Designing a minibinder against S-adenosylmethionine decarboxylase

Target, S-adenosylmethionine decarboxylase proenzyme from Thermodesulfobacteriota (possibly a single domain): MICAGKHLILELWGCKGEILDSESLIKEMLKKGVEVCGAKLKEIKTHKFNPQGLSAVALLNESYLSIHSWPEVGYAAVDIYTCAPHVDPERIVEIVKTYLRPQKMHMLNLSRGVTH

Starting binder, 94 residues: GEEYQDIDLPAPSPVEAMILSTFYRMALLQQGKSPEEAQKIIKEMYKEFQEEEEEEEDEKERAKKLIKKYLEKAKKFGDPRAVVFLKMILELFQ

Modelled complex:
Amino acid sequence: MICAGKHLILELWGCKGEILDSESLIKEMLKKGVEVCGAKLKEIKTHKFNPQGLSAVALLNESYLSIHSWPEVGYAAVDIYTCAPHVDPERIVEIVKTYLRPQKMHMLNLSRGVTH
Amino acid sequence: GEEYQDIDLPAPSPVEAMILSTFYRMALLQQGKSPEEAQKIIKEMYKEFQEEEEEEEDEKERAKKLIKKYLEKAKKFGDPRAVVFLKMILELFQ
């Protein structure tokens, strides 16, 4: 099987700062994203910036989800990378939109390592 | 969306993908590059990952080497968020 690397890089604007600065909500979002993949979470790690803002990553076997947030400007950068053929990253995008409720979203789709 | 579909190389590992994404974001947000320029930068980085592989090292040690290499590049550029994130990733492989 030749694995297709699907890499979605999301930029989200107009998010509420209190959501973007909530470690508990961000962890919940990442765990839900892993759940909709049907994959096993290997590890989740967060870093809180002073005075505000987060970076977080959820690592799976052949996938990851990450978020970097700037609550002060309502901006978040979200990465979704999967090499698993049964995972639909668009389902994860919907989870992210549900939690972060951006007013504007830009998505870059970087599919890598596939021969057809 | 934009796609990189015609690469003959295997799909990147999650670590490699995180490094690529970090430098893509640096290029866009900190260096003022266009999306096309940023994509060219990470395409060259992806090729470099394959050329620096050592067959005698396990995947965990290879991941650590890559993270450390690109952590130093992020430090030289001076992007504190990239530095912190690459340090977080390195800790996952300790």

The site consists mostly of target strands. The binder's first helix lies across target Ile9, Tyr64, His68 and Asp79, while its fourth helix covers target Lys45, His47, Phe49 and Val57. All structures and binding effects here come from computation, not measurement. Each variant changes the current lead, initially the starting binder, and is compared with it.

1. Q: What happens to binding when the binder carries A11R and E91S? A: Predicted binding deteriorates. In the loop before the first helix, Arg11 reaches target Cys83. In the fourth helix, however, the short, neutral Ser91 cannot keep glutamate's salt bridge to target Lys45, and binder Arg25 also lets go of target His68. These losses may outweigh the new contact, and both changes are dropped.

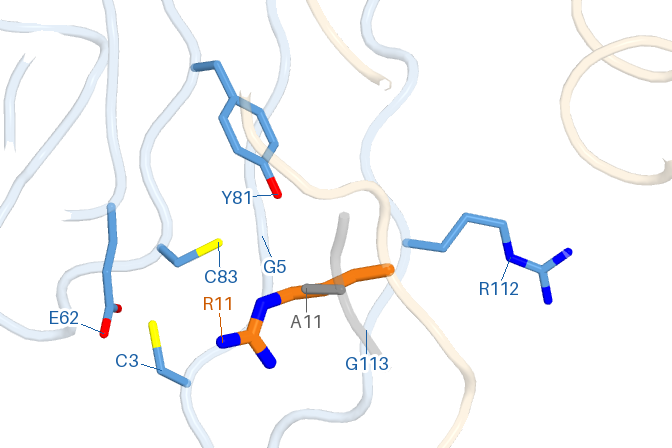
A11R near target Cys3, Cys83 and Arg112, with the old side chain gray, the new one orange and target residues blue. Only one of the repeated predictions is pictured each time, with dashes for its possible hydrogen bonds; the description keeps to bonds found in a majority of the models.

2. Q: Would Y4S with F85T make this binder worse or better? A: Worse, the model suggests. Position 4, in the binder's strand, has little contact either way. Phe85, in the fourth helix, spans target Val57, Ser66 and His68, whereas the smaller threonine reaches only His68. Neighboring binder residues move onto target Val57, but apparently cannot replace the ring. The current lead stays.

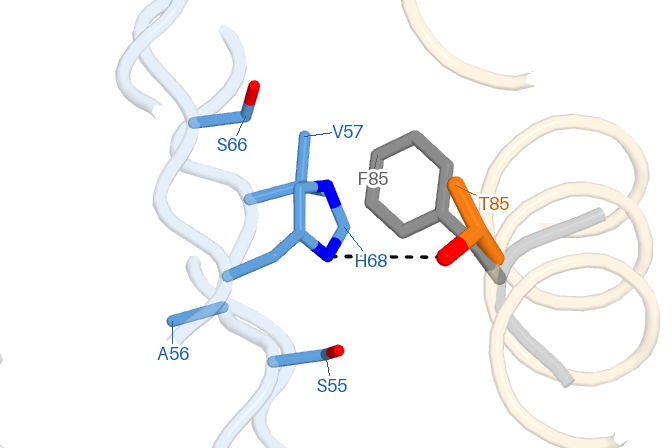
F85T with target Val57, Ser66 and His68.

3. Q: Is the I7L, P12Y variant affinity-enhancing, affinity-reducing or neutral? A: Affinity-enhancing, by prediction. Ile7 has no steady contact, but Leu7 rests against target Leu110 and forms backbone hydrogen bonds with target Asn109 and Ser111, pairing strand with strand. In the loop, Tyr12 keeps proline's backbone bond to target Tyr81, adds ring contact with it and hydrogen-bonds to target His7. Either change could explain the gain, which comes although binder Arg25 loses its salt bridge to target Asp79. Both enter the current lead.

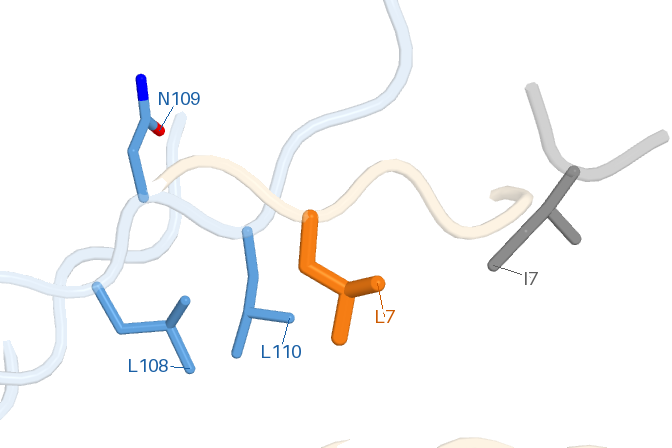
I7L beside target Leu108, Asn109 and Leu110, with the old binder laid onto the new pose.

4. Q: Is there any binding benefit from Y4T and A11P? A: Yes, a predicted benefit. Thr4 touches target Met107, as Tyr4 does in the current lead, and position 11 trades target Ile2 for Gly113. The contacts explain little, though threonine suits strands and proline may stiffen the loop. Both are carried forward.

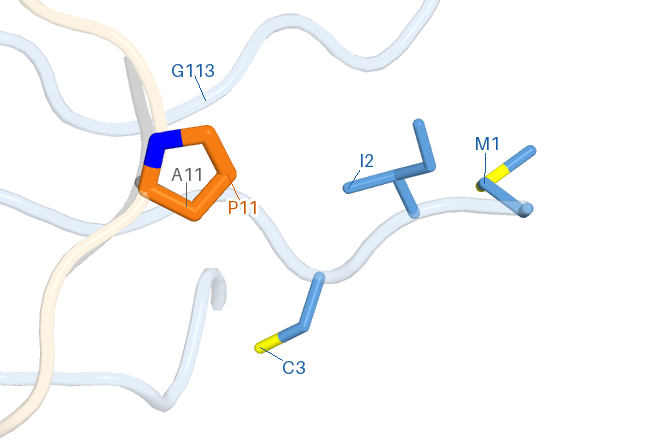
A11P near target Ile2, Cys3 and Gly113.

5. Q: How does binding respond to E2D and S13T? A: It is expected to stay about level. Near the binder's N-terminus, Asp2 keeps glutamate's salt bridge to target Lys97 and adds a hydrogen bond to the backbone of target Met105. Binder Gly1 loses its backbone bonds, perhaps cancelling that gain. Loop position 13 only grazes target Tyr81 either way. Neither change is adopted here.

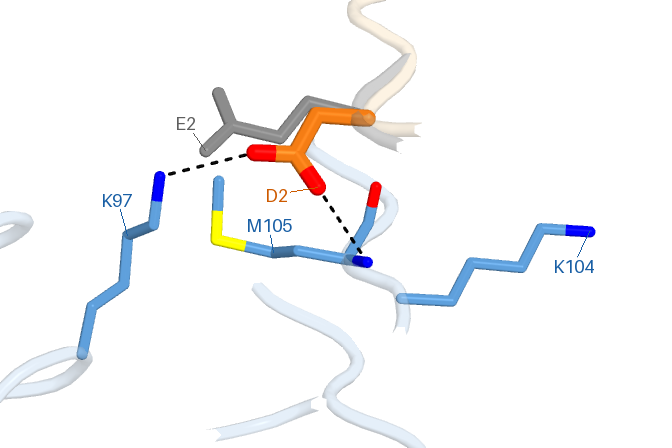
E2D with target Lys97, Lys104 and Met105.

6. Q: Hypothetically, would L9P with E91A help or hurt? A: The prediction is that they hurt. Leu9 lies against target Leu110 and makes backbone bonds to target Ser111 and Gly113. Proline, which has no amide hydrogen to donate, loses all of this. Ala91 also gives up the salt bridge to target Lys45. Either loss could be responsible, and the current lead stands.

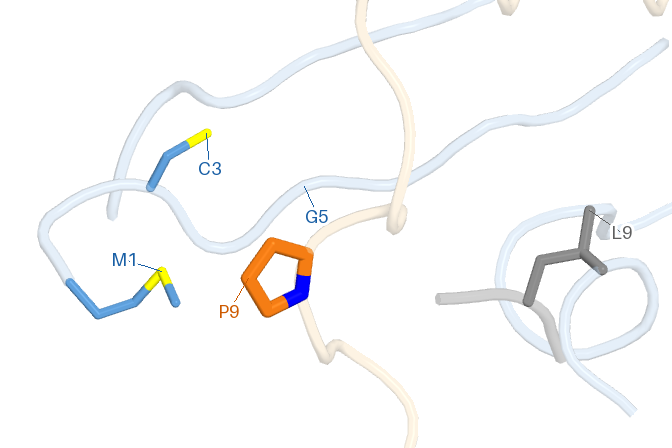
L9P near target Met1, Cys3 and Gly5, with the old binder laid onto the new pose.

7. Q: How would you classify the variant with L7F, D8N, R25Y and V84I? A: Affinity-reducing in the model. Phe7 keeps the strand pairing and adds target Leu108, Asn8 stays peripheral, and Ile84 meets target His47 and Phe49 just as valine does. In the first helix, Tyr25 exchanges arginine's hydrogen bond to target His68 for bonds to target Val78 and Asp79, and leaves target Trp70. The contacts do not clearly explain the decline. None of the changes is kept.

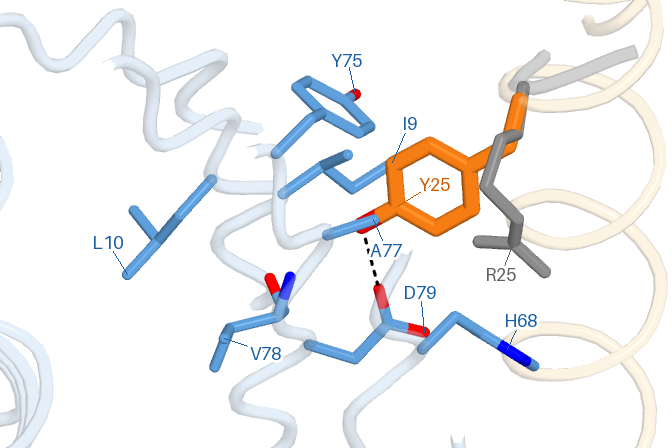
R25Y among target Ile9, His68, Ala77, Val78 and Asp79.

8. Q: Does binding gain anything from S21H and L29P? A: No, the pair is a predicted liability. Both sit in the first helix. His21 keeps serine's hydrogen bond to target Asp79 and touches more of the sheet. Pro29, though, loses leucine's hold on target Trp13, Trp70 and Tyr75, and may distort the helix. Crowding by the larger histidine is also possible. Both are discarded.

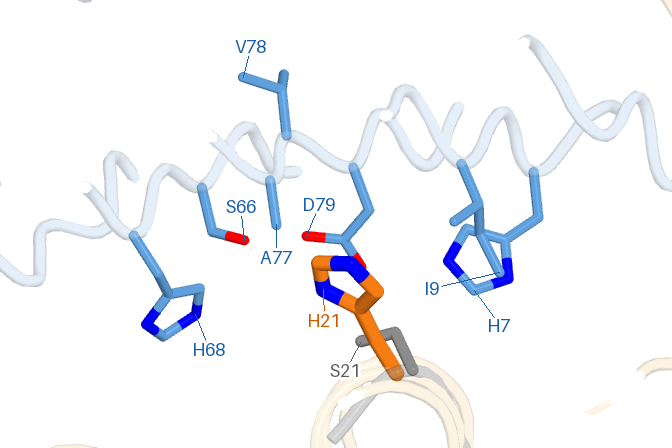
S21H with target Ile9, Ala77, Val78 and Asp79.

9. Q: What happens when the binder carries E2D, M18A, L28T and L29H? A: Computed binding improves. Asp2 again bonds to the backbone of target Met105. In the first helix, Ala18 sheds methionine's side-chain contact with target Tyr64 but keeps the backbone bond. Thr28 offers target Glu11 a hydrogen bond where leucine hardly reaches it, and His29 stays against target Trp70 and Tyr75 while leaving Trp13. A polar partner for that glutamate plausibly helps, but no change is isolated. All four join the current lead.

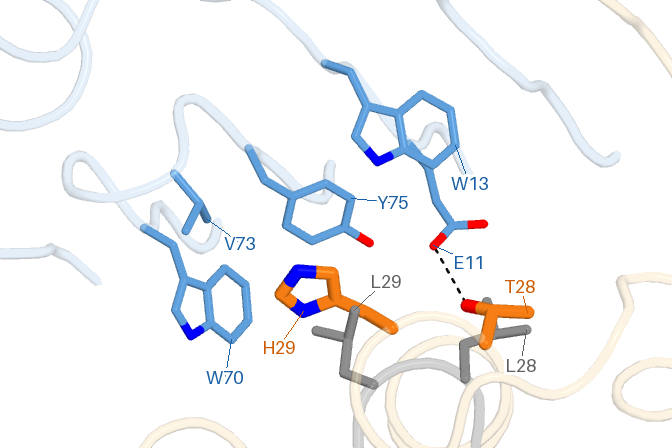
L29H and L28T near target Glu11, Trp13, Trp70 and Tyr75.

10. Q: Would G1K with P10V leave the binder worse or better? A: Worse, as modelled. Terminal Lys1 gains a backbone bond to target Met105, and loop position 10 remains marginal. Yet binder Leu9 slips off target Leu110, and binder Pro11 off target Gly113. Pro10 may help shape the loop for its neighbors, so a residue with little contact could still matter. The current lead is retained.

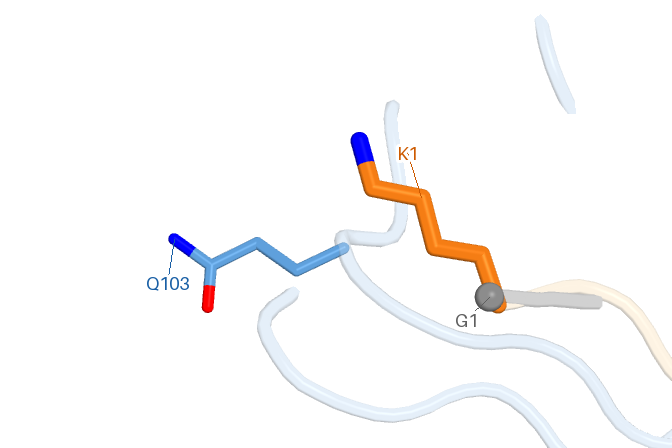
G1K beside target Gln103.

11. Q: Is the Q5Y, R81H variant enhancing, reducing or neutral? A: Roughly neutral for predicted affinity. Tyr5 loses glutamine's contact with target His106 but preserves the strand's backbone bonds to target Met107 and Asn109. In the fourth helix, His81 reproduces arginine's contacts with target Phe49, His68 and Trp70, and its bond to the backbone of target Ser69. A full positive charge therefore seems unnecessary here. Neither change is taken up.

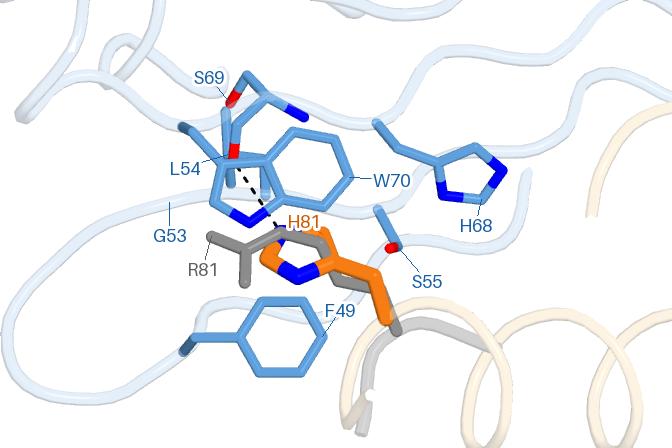
R81H among target Phe49, His68, Ser69 and Trp70.

12. Q: Is there any benefit from G1H, P10M, E53D and F85Y? A: None; they are a computed liability. His1 adds a backbone bond to target Gln103, Met10 stays marginal, and position 53 in the second helix remains clear of the target. Tyr85 hydrogen-bonds to target Ser66 but loses target Tyr64, while binder Arg81 and Met88 each give up a target histidine. The hydroxyl may shift the fourth helix, or losing Pro10 may matter. The current lead is unchanged.

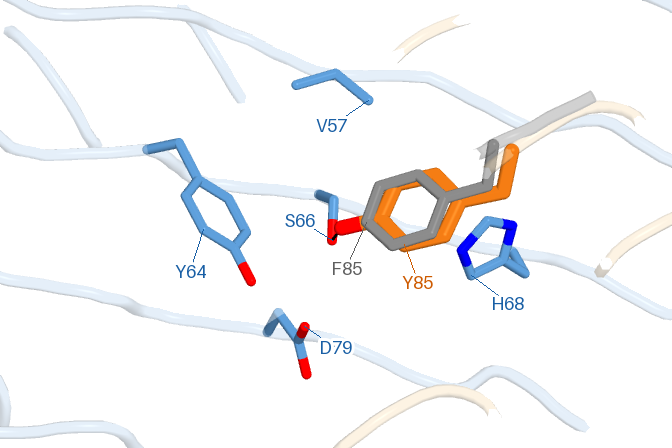
F85Y with target Val57, Tyr64, Ser66 and His68.

13. Q: What do D2E, P11E, Y12K and H29R do to binding? A: They are predicted to weaken it. Glu2 keeps the salt bridge but loses the bond to target Met105, Glu11 of the binder moves from target Gly113 to Ile2, and Arg29 preserves histidine's contacts. Lys12 lacks tyrosine's hydrogen bond to target His7 and its ring contacts with target Tyr81 and Arg112. Binder Leu7 and Leu9 also unpair from target Ser111, suggesting that the loop helps secure the strand. All are dropped.

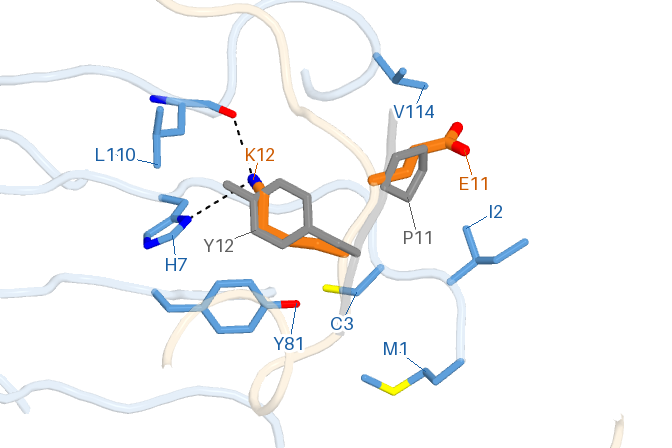
Y12K and P11E near target Ile2, His7, Tyr81 and Leu110.

14. Q: Would Y12F, A17D, E59G and R81E make the binder worse or better? A: Far worse, according to the prediction. Without the hydroxyl, Phe12 leaves target His7 and Tyr81. Asp17, in the first helix, bonds to that histidine instead, but puts a charge where alanine fits between target rings. Glu81 loses target His68 and the bond to target Ser69. Gly59 forfeits little contact but may loosen the third helix. The blame cannot be divided, and none is kept.

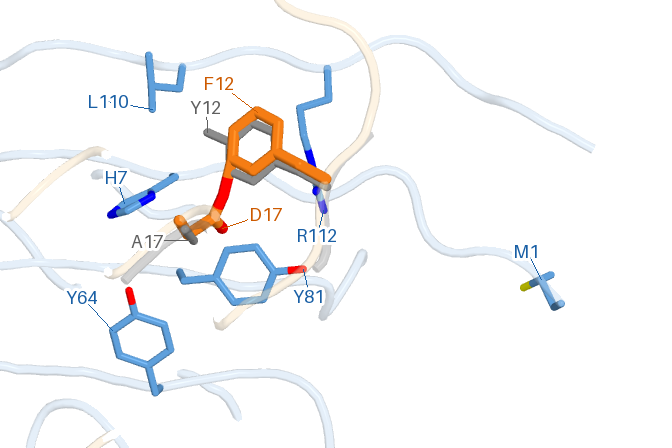
Y12F and A17D with target His7, Tyr64, Tyr81 and Arg112.

15. Q: How does the variant with S13I, H29L, Q39V and E59W classify? A: Strongly affinity-reducing, by computation. Leu29 still meets target Trp70 and Tyr75, Val39 in the second helix still meets target Leu108, and Ile13 and Trp59 contribute little or nothing. These local contacts do not explain so large a drop. A clue lies in the strand, where binder Leu7 and Leu9 lose backbone bonds to target Ser111, and Leu9 pairs with target Leu110 instead. The current lead holds.

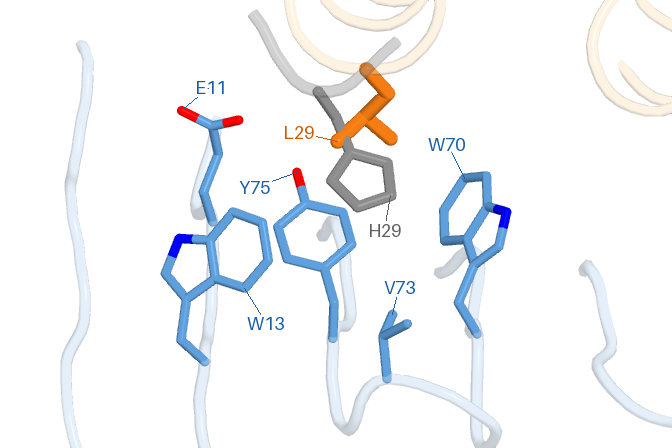
H29L near target Trp13, Trp70 and Tyr75.

16. Q: Does any benefit come from D2N, A18L, Y24D and F85W? A: No, they are a large predicted liability. Neutral Asn2 loses the salt bridge to target Lys97. In the first helix, Asp24 abandons tyrosine's nonpolar contacts with target Ile9 and Leu108 and sits near target Glu11, where like charges probably repel. Leu18 regains side-chain contact with target Tyr64, while the bulky Trp85 leaves it for target Ser55 and Ala56. The variant is set aside.

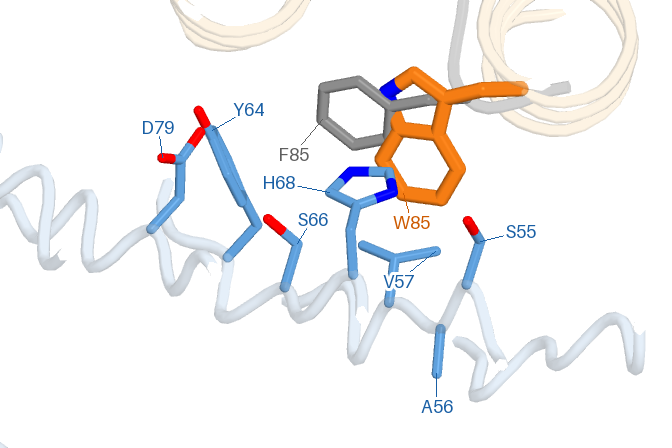
F85W among target Ser55, Ala56, Val57, Ser66 and His68.

17. Q: What happens to binding with P80K and R81H? A: It stays about level in the model. Early in the fourth helix, Lys80 leans on target Phe49, which proline only brushes, and His81 again matches arginine's contacts. The added contact brings no evident advantage, so the current lead remains.

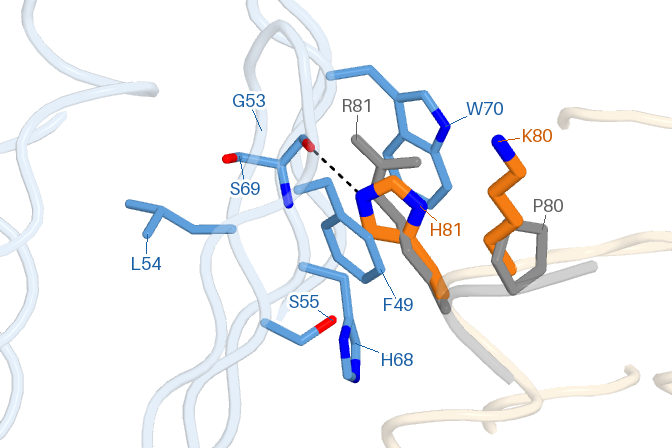
R81H and P80K near target Phe49, His68, Ser69 and Trp70.

18. Q: Would S13T with R81H be worse or better? A: Neither, as far as the prediction can tell. Thr13 makes firmer contact with target Ile2 than serine does, and His81 once more stands in for arginine. Small gains and losses elsewhere appear to balance, and neither change is adopted.

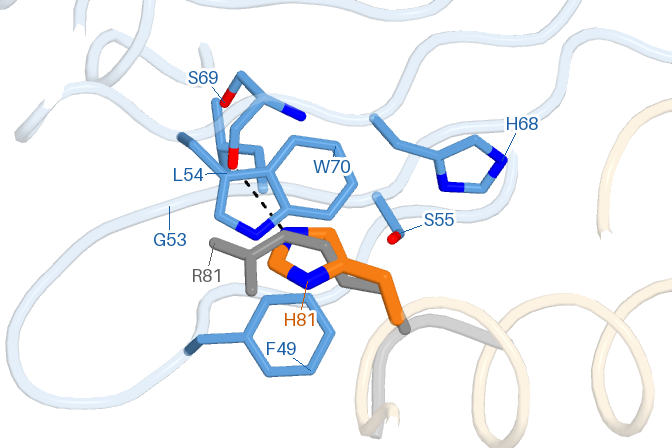
R81H with target Phe49, His68, Ser69 and Trp70.

The best design overall is variant 9, which carries E2D, Y4T, I7L, A11P, P12Y, M18A, L28T and L29H. It is predicted to bind far better than the start, with a confidently modelled interface.

Final binder: GDETQDLDLPPYSPVEAAILSTFYRMATHQQGKSPEEAQKIIKEMYKEFQEEEEEEEDEKERAKKLIKKYLEKAKKFGDPRAVVFLKMILELFQ

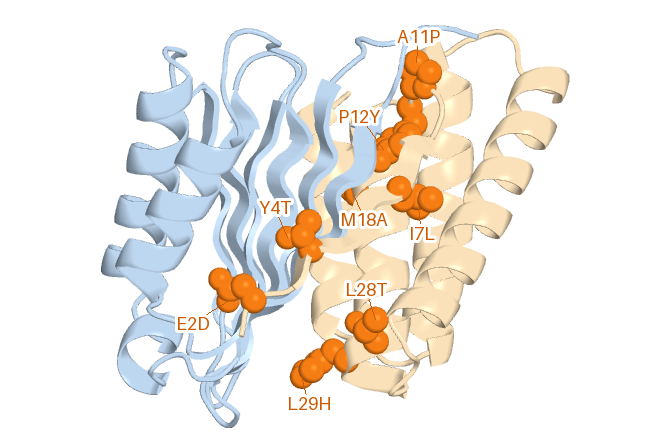
The final complex, with the target pale blue, the binder pale orange and side chains that differ from the start as orange spheres.

What does this target want? Since the changes come in groups, preferences at single positions are inferences. The predictions favor a binder strand paired along target Met105 to Gly113, with an acid at binder position 2 for target Lys97 and leucines at 7 and 9 against target Leu110. They favor prolines at 10 and 11 in the following loop, then Tyr12, whose ring and hydroxyl suit target Tyr81 and His7.

In the binder's first helix, they favor small residues at 17, 18 and 21, an aromatic at 24 over target Ile9 and Leu108, a hydrogen-bond donor at 28 for target Glu11, and histidine at 29 against target Trp70 and Tyr75. In the fourth helix, they favor arginine or histidine at 81, phenylalanine at 85, nonpolar side chains at 84, 88 and 92, and glutamate at 91 for target Lys45.

The predictions disfavor variants with proline at binder position 9 or 29, acids at 17, 24 or 81, or a disturbed strand pairing. Extra contacts alone are no assurance of better predicted binding.